Client: How does a binder cover a helical patch of leucines and aromatic rings while satisfying its charged, mostly acidic rim? The target is ATP synthase F1 subunit delta from Stomatobaculum.

Target sequence: MMRAAELYGESLYDLAAEEKQEQDILTEMQGVGTLLRENPKYAALLSEPSIPKEKRLELLDQAFRGEIRPYLLNFLKLITERGLLFQYAGMCRAFERRYNETHNIAVALVRTAAALDESEKTKLREALEKQSGKQVVLNEQVDASLLGGIVVEMDGKTLDGSVAGRLLAIRKKVEEIVL

Starting minibinder, 71 residues: MSEDEEFERELEEAEEELEEEFEKAKNEPSFRIPLMIILKKVQSMFPDDPEKQDEIEELREEWIERYEEAQ

The predicted pose of the binder on its target:
């Protein structure tokens, strides 16, 4: 049985993709997510049982009407009515996963002892794109405990030593890729 | 309960939900969202049965047509 976050997020993706709006809706979903995280009192009001449903939907209109596409606003109203707003972040993740899969995008989780400069990021991204045949987006995390080196995880696997040769363009600064 | 009997029951429940959402959305552009959610839930229960998947998609098209005629 599909989890609610996956069901709702994937359904919205499929509908958005039929209208060729999936890129715009993803951008707007992320913006709404940021707004909700930065305004926890507003988010709490939308889920407050003692506030009538009609007033909670008006709060959504006041914040978002004319600012986001009507499909997304109606989606927010639906999940608010159903008491599912607390799963919105999971719905965004499900939507984004389908977007990345459909557009051949891989997210590479990159942990380094020190932040990479822009030249190093470009070389790493290009090496990963050549290896995978996908468009690659780097998600960098600095982890000082790594004592030097780089750890890359992409498509659910950590890169092993057999990939190290293609990434050697940045090796001089990071020693080697830990696998 | 057989897999076909379970499917029939799930479709009956889905259609009851669709009637409720249709009446709520009769003058609203939002019916397509609950339509997709309700039917995708049933689709997810029978992922490896192409005949059932085709039947669900036909039902989706019928409800879209009904909704468009009511606009």
């Amino acid at each position: 049985m599909m989890r609610a976050a996956e069901l709702y997020g994937e359904s919205l993706y499929d509908l958005a993709a039929e209208e060729k709006q999936e890129q715009d809706i993803l951008t707007e979903m992320q913006g709404v997510g940021t707004l909700l995280r930065e305004n926890p009192k507003y988010a709490a009001l939308l889920s407050e049982p003692s506030i009538p449903k009609e007033k909670r939907l008006e709060l959504l209109d006041q914040a978002f009407r004319g600012e986001i596409r009507p499909y997304l606003l109606n989606f927010l109203k639906l999940i608010t009515e159903r008491g599912l707003l607390f799963q919105y972040a999971g719905m965004c993740r499900a939507f984004e996963r389908r977007y990345n899969e459909t557009h051949n995008i891989a997210v590479a989780l990159v942990r380094t002892a020190a932040a990479l400069d822009e030249s190093e990021k470009t070389k790493l991204r290009e090496a990963l794109e050549k290896q995978s045949g996908k468009q690659v987006v780097l998600n960098e995390q600095v982890d000082a405990s790594l004592l030097g080196g780089i750890v890359v995880e992409m498509d659910g696997k950590t890169l092993d030593g057999s990939v190290a040769g293609r990434l050697l363009a940045i090796r001089k600064k990071v020693e080697e890729i830990v696998l | 309960m057989s897999e076909d009997e379970e499917f029939e029951r799930e479709l009956e429940e889905a259609e009851e939900e669709l009637e409720e959402e249709f009446e709520k959305a009769k003058n609203e552009p939002s019916f397509r969202i609950p339509l997709m959610i309700i039917l995708k839930k049933v689709q997810s229960m029978f992922p490896d049965d192409p005949e059932k998947q085709d039947e669900i998609e036909e039902l989706r098209e019928e409800w879209i047509e009904r909704y468009e005629e009511a606009q």

Consultant: All structures and binding effects here are computed predictions, not laboratory measurements. The binder's second helix lies across the patch. Each mutant is built from and compared with the current lead, initially this design.

Client: Take arginine in place of binder Glu21, which pairs with target Arg82, and histidine in place of Lys41, which touches target Leu7. How would you classify the effect on binding?

Consultant: Greatly decreased, in the prediction, with no reliable pose. Turning a salt bridge into a repulsion may contribute.

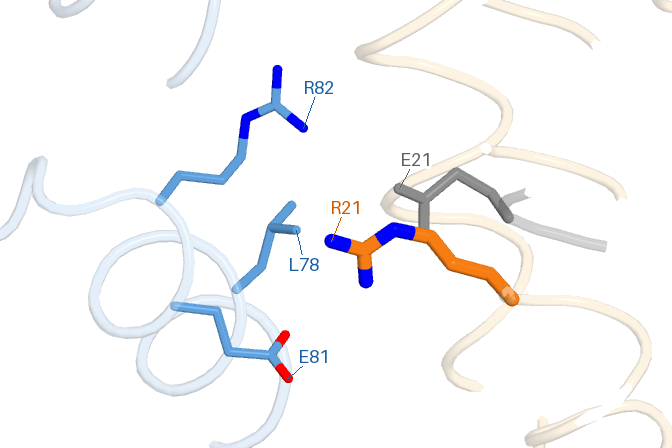
Arginine in place of Glu21 near target Leu78, Glu81 and Arg82, with the old side chain gray, the new orange and target residues blue. Here and below, any dashes link polar atoms that lie close in one sampled model; only those that persist from model to model count as bonds in the text.

Client: Would histidine in place of Glu21, alanine in place of Arg32 and arginine in place of Pro34 make the binder better? Arg32 touches target Leu15; Pro34 grazes target Arg82.

Consultant: Probably not; it looks far worse. Its placement is uncertain, but again the acid facing target Arg82 is gone.

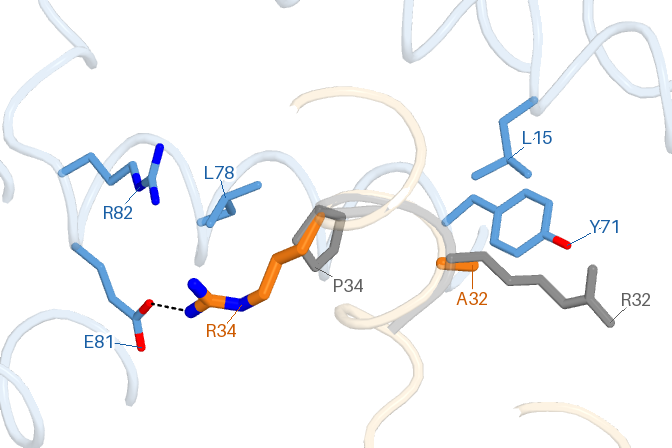
Arginine in place of Pro34 and alanine in place of Arg32, near target Leu15, Leu78 and Arg82.

Client: Do proline in place of Met1 and lysine in place of Gln43, both lacking steady target contacts, weaken the interaction?

Consultant: No, predicted binding is essentially unaffected. Neither new residue engages the target, and neither is kept.

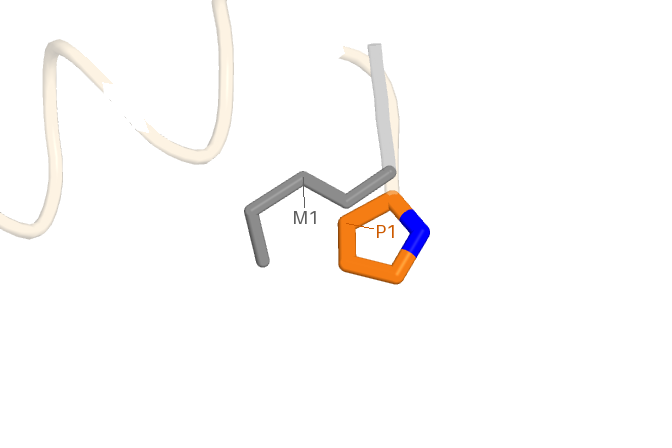
Proline in place of Met1, with no target residue nearby.

Client: Classify aspartate in place of Glu28, with valine in place of both Ile33 and Ile37. Loop residue Glu28 has no steady contact; Ile33 meets target Leu15, Asn74 and Phe75, and Ile37 meets target Leu7, Tyr8 and Ser11.

Consultant: Predicted binding increases, making this the current lead. Val33 trades target Asn74 for Tyr71, Val37 keeps the same partners, and Asp28 brushes target Asn74. Binder Arg32 gains salt bridges to target Glu18 and Glu19. Smaller hydrophobic groups may seat the helix better, though no substitution is isolated.

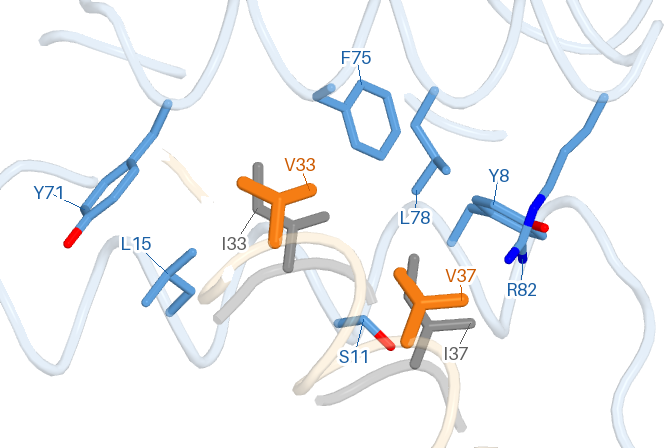
Valine in place of Ile33 and Ile37, near target Tyr8, Leu15, Tyr71 and Phe75.

Client: Would alanine in place of Ser30 and histidine in place of Lys41 help? Loop residue Ser30 hydrogen-bonds to target Asn74; Lys41 still touches target Leu7.

Consultant: Probably not; it looks much worse. Ala30 touches target Asn74 without the hydrogen bond, a possible cost, while His41 meets target Met1 and Leu7.

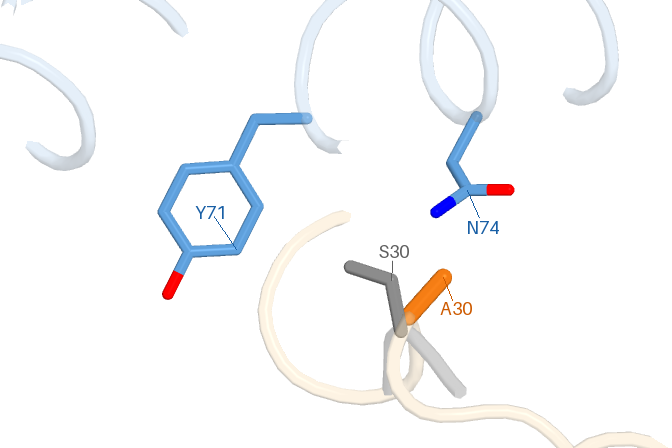
Alanine in place of Ser30, near target Tyr71 and Asn74.

Client: Does leucine in place of that serine weaken binding, together with aspartate in place of Glu17, which grazes target Arg82?

Consultant: Yes, modelled binding weakens sharply. Leu30 reaches target Tyr71 and Asn74 but lacks the hydroxyl, and Asp17 has no steady partner. Salt bridges from binder Lys24 to target Glu81 and binder Arg32 to target Glu19 vanish, perhaps outweighing the added packing.

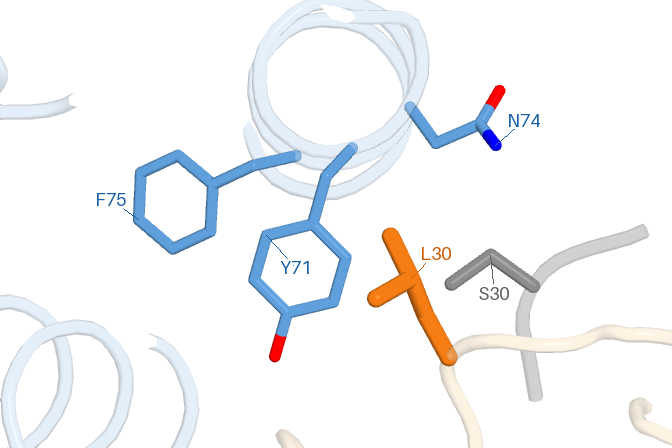
Leucine in place of Ser30, near target Tyr71, Asn74 and Phe75.

Client: Classify alanine in place of Pro34, which rests against target Leu78, plus phenylalanine in place of Tyr67, off the interface in the third helix.

Consultant: Computed binding is greatly decreased. Ala34 only skims target Leu78 and Arg82, and Phe67 stays uninvolved. Proline's ring may supply both packing and backbone shape.

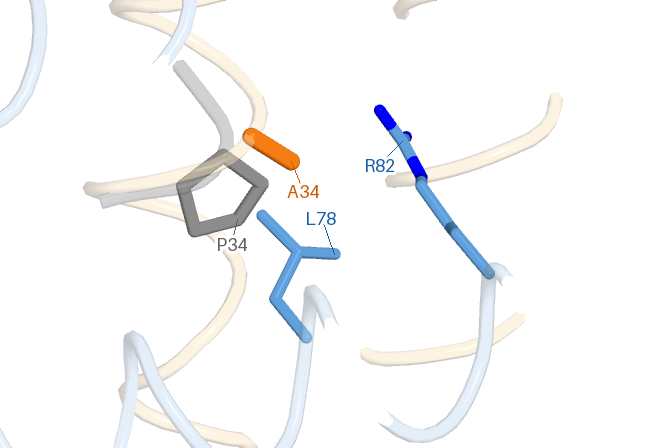
Alanine in place of Pro34, near target Leu78 and Arg82.

Client: Would tryptophan in place of Arg32 and phenylalanine in place of both Val37 and Lys40 be better? Arg32 pairs with target Glu18 and Glu19, Lys40 with target Asp14, and Val37 sits against target Leu7, Tyr8 and Ser11.

Consultant: Probably not; it looks far worse, with no dependable docking. The rings cannot form those salt bridges and may crowd the interface.

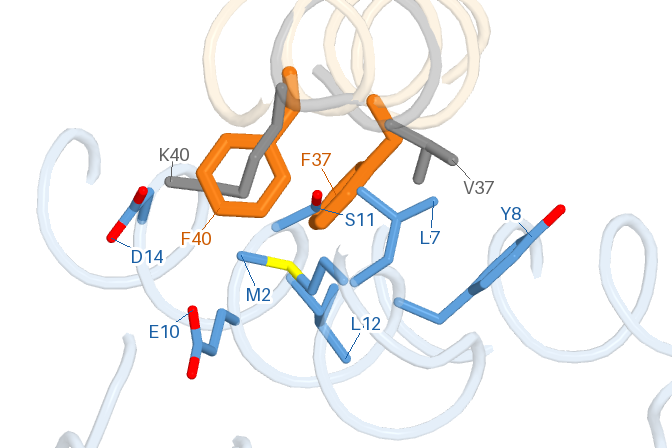
Phenylalanine in place of Val37 and Lys40, overlaid on the earlier pose near target Leu7, Tyr8, Ser11 and Asp14.

Client: Does alanine in place of Pro34, against target Leu78, weaken binding when paired with glutamine in place of noncontacting Glu15?

Consultant: Yes, severely, in the prediction. Gln15 finds no partner, and Ala34 again hardly reaches target Leu78, adding to the suspicion that proline matters.

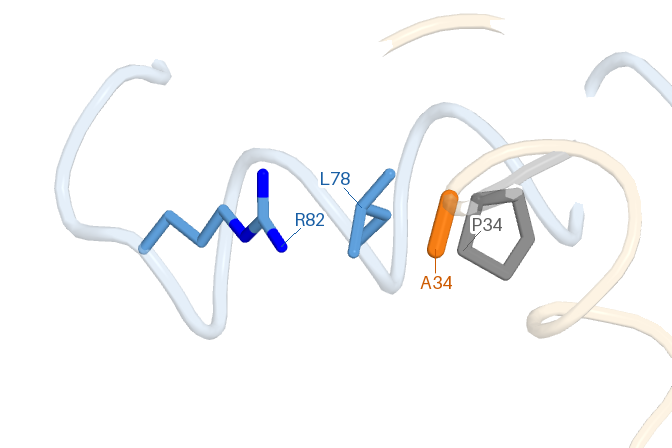
Alanine in place of Pro34, beside target Leu78 and Arg82.

Client: Classify leucine in place of Glu17, arginine in place of Lys40 and asparagine in place of Ser44. The originals respectively graze target Arg82, pair with target Asp14 and touch target Met2.

Consultant: Expected binding is greatly decreased. Position 40 keeps its charge, and without a trustworthy pose the cause is unclear.

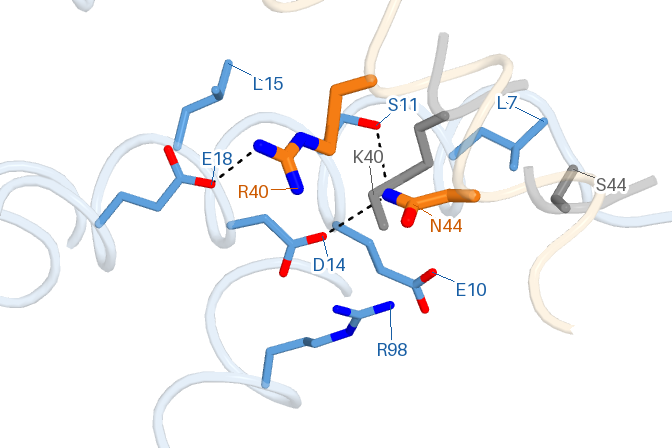
Arginine in place of Lys40 and asparagine in place of Ser44, near target Leu7, Asp14 and Arg98.

Client: Would leucine in place of Glu17, valine in place of Ile38 and arginine in place of Lys41 improve things? The first two positions skim target Arg82; Lys41 meets target Leu7.

Consultant: Probably not; it looks much worse. No convincing complex emerges, so contacts cannot explain why.

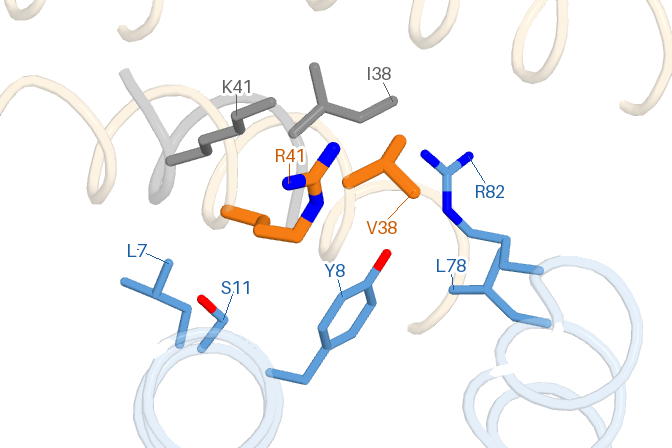
Arginine in place of Lys41 and valine in place of Ile38, near target Leu7, Tyr8 and Arg82.

Client: Do tryptophan in place of Met36 and asparagine in place of Lys40 weaken the interaction? Met36 touches target Ser11, Asp14 and Leu15; Lys40 pairs with target Asp14 but lies near target Arg98.

Consultant: No, the predicted interaction tightens, and this mutant becomes the current lead. Trp36 covers target Asp14 and Leu15, while Asn40 hydrogen-bonds to target Ser11 and Asp14. Binder Arg32 gains target Tyr71 but loses its bridge to target Glu18. Broad ring packing and relief of charge repulsion could both contribute.

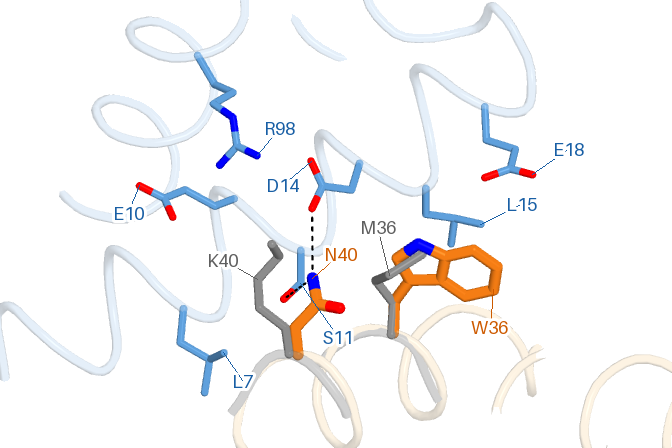
Asparagine in place of Lys40 and tryptophan in place of Met36, near target Ser11, Asp14, Leu15 and Arg98.

Client: Classify tyrosine in place of both Arg32 and Asn40. Arg32 bridges to target Glu19, and Asn40 makes those hydrogen bonds.

Consultant: Modelled binding is greatly decreased. Tyr32 keeps target Leu15 and Tyr71 but loses the bridge, and Tyr40 hydrogen-bonds to target Glu10 and Arg98 instead. The binder shifts and its Val37 leaves target Leu7, suggesting a poorer fit.

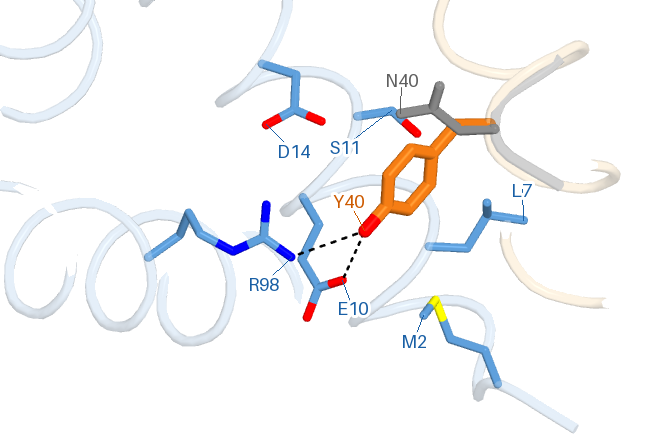
Tyrosine in place of Asn40, near target Leu7, Glu10, Ser11 and Arg98.

Client: Would arginine in place of noncontacting Glu6 help, with alanine in place of Pro34, still against target Leu78?

Consultant: Probably not; it looks far worse. Arg6 merely brushes target Met1, and Ala34 target Leu78. Lost proline packing is again plausible, though never tested alone.

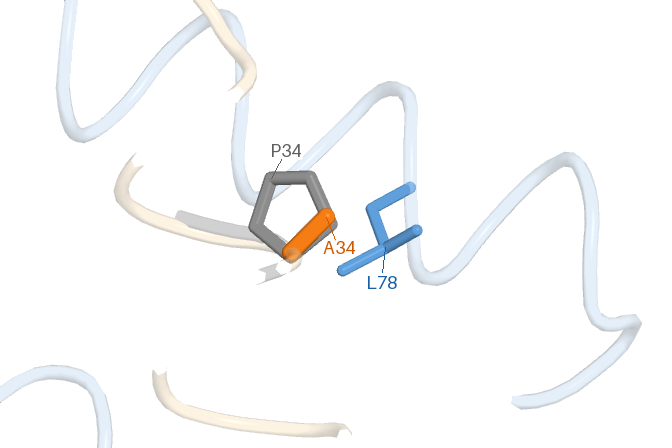
Alanine in place of Pro34, near target Leu78.

Client: Do methionine in place of Trp36, lysine in place of Asn40 and histidine in place of Lys41 weaken binding? Together, the present residues cover target Leu7, Ser11, Asp14 and Leu15.

Consultant: Yes, predicted binding falls steeply, leaving no credible pose. Two substitutions undo the earlier gain, and His41 may add to the loss.

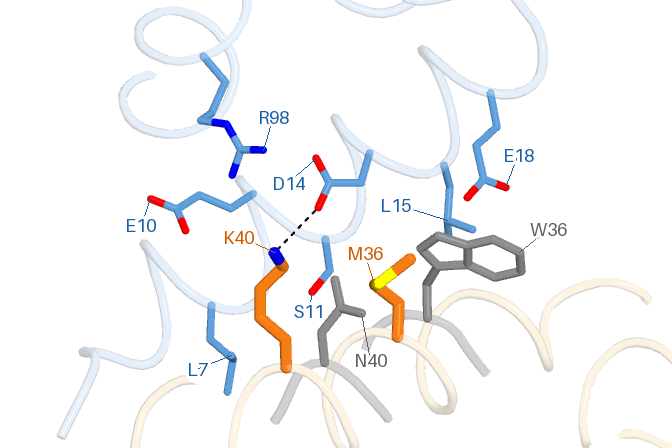
Methionine in place of Trp36 and lysine in place of Asn40, near target Ser11, Asp14, Leu15 and Arg98.

Client: Classify arginine in place of Lys24, asparagine in place of Arg32 and tyrosine in place of Val33. Lys24 and Arg32 bridge to target Glu81 and Glu19; Val33 nestles among target Leu15, Tyr71 and Phe75.

Consultant: Computed binding is greatly decreased, and the placement is unresolved. Tyrosine may overfill that space, while asparagine removes a useful charge.

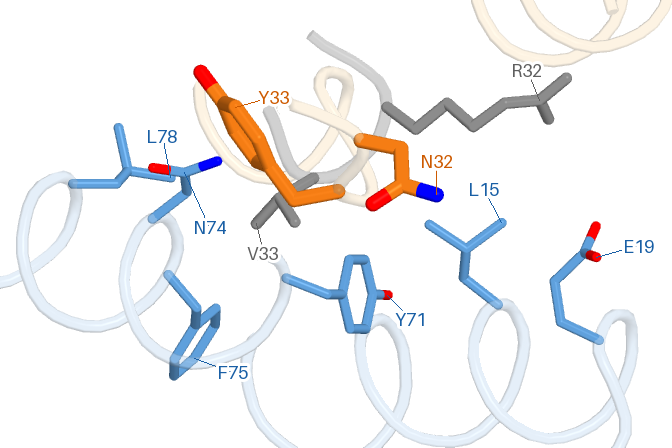
Tyrosine in place of Val33 and asparagine in place of Arg32, near target Leu15, Glu19, Tyr71 and Phe75.

Client: Would alanine in place of Ser30 and methionine in place of Trp36 be better? Ser30 now simply touches target Asn74; Trp36 covers target Asp14 and Leu15.

Consultant: Probably not; it looks worse. Both positions keep their partners, Met36 adds target Ser11, and binder Arg32 regains target Glu18, so the contacts do not explain the decline.

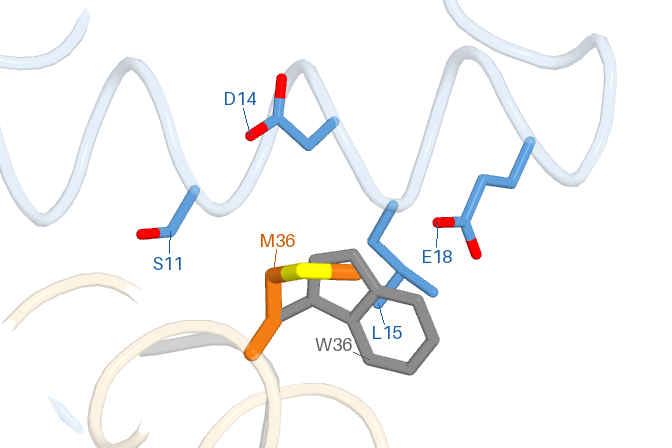
Methionine in place of Trp36, near target Ser11, Asp14, Leu15 and Glu18.

Client: Which design is best overall?

Consultant: The current lead, carrying Asp28, Val33, Trp36, Val37 and Asn40. It is predicted to bind far better than the start, with a confidently modelled interface.

Final sequence: MSEDEEFERELEEAEEELEEEFEKAKNDPSFRVPLWVILNKVQSMFPDDPEKQDEIEELREEWIERYEEAQ

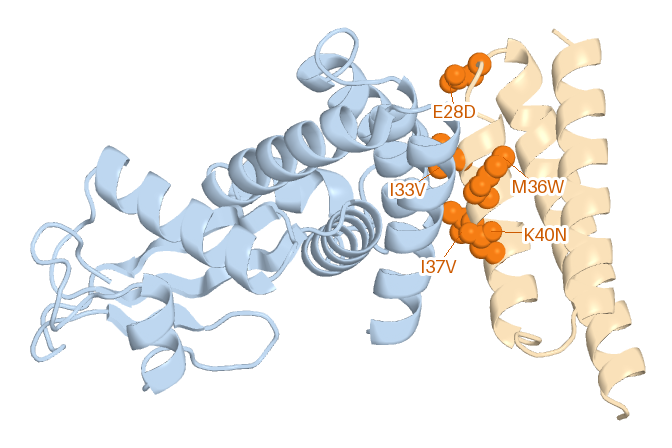
The final complex, with the target pale blue, the binder pale orange and changed side chains as orange spheres.

Client: What does this target want from a binder?

Consultant: The predictions favor compact hydrophobic residues at the center: Val33 against target Leu15, Tyr71 and Phe75, Pro34 against target Leu78, and Val37 against target Leu7, Tyr8 and Ser11. Alongside, they favor broad Trp36 over target Asp14 and Leu15, and neutral Asn40 hydrogen-bonding to target Ser11 and Asp14.

At the rim they favor complementary charges: binder Glu17 and Glu21 for target Arg82, binder Lys24 for target Glu81, and binder Arg32 for target Glu19. Binder Ser30 and Lys41 stay against target Asn74 and Leu7.

They disfavor mutants that put aromatic rings at binder positions 32, 33, 37 or 40, remove those rim charges, or replace Ser30, Pro34 or Lys41. Because the substitutions come in groups, each single-position preference remains an inference.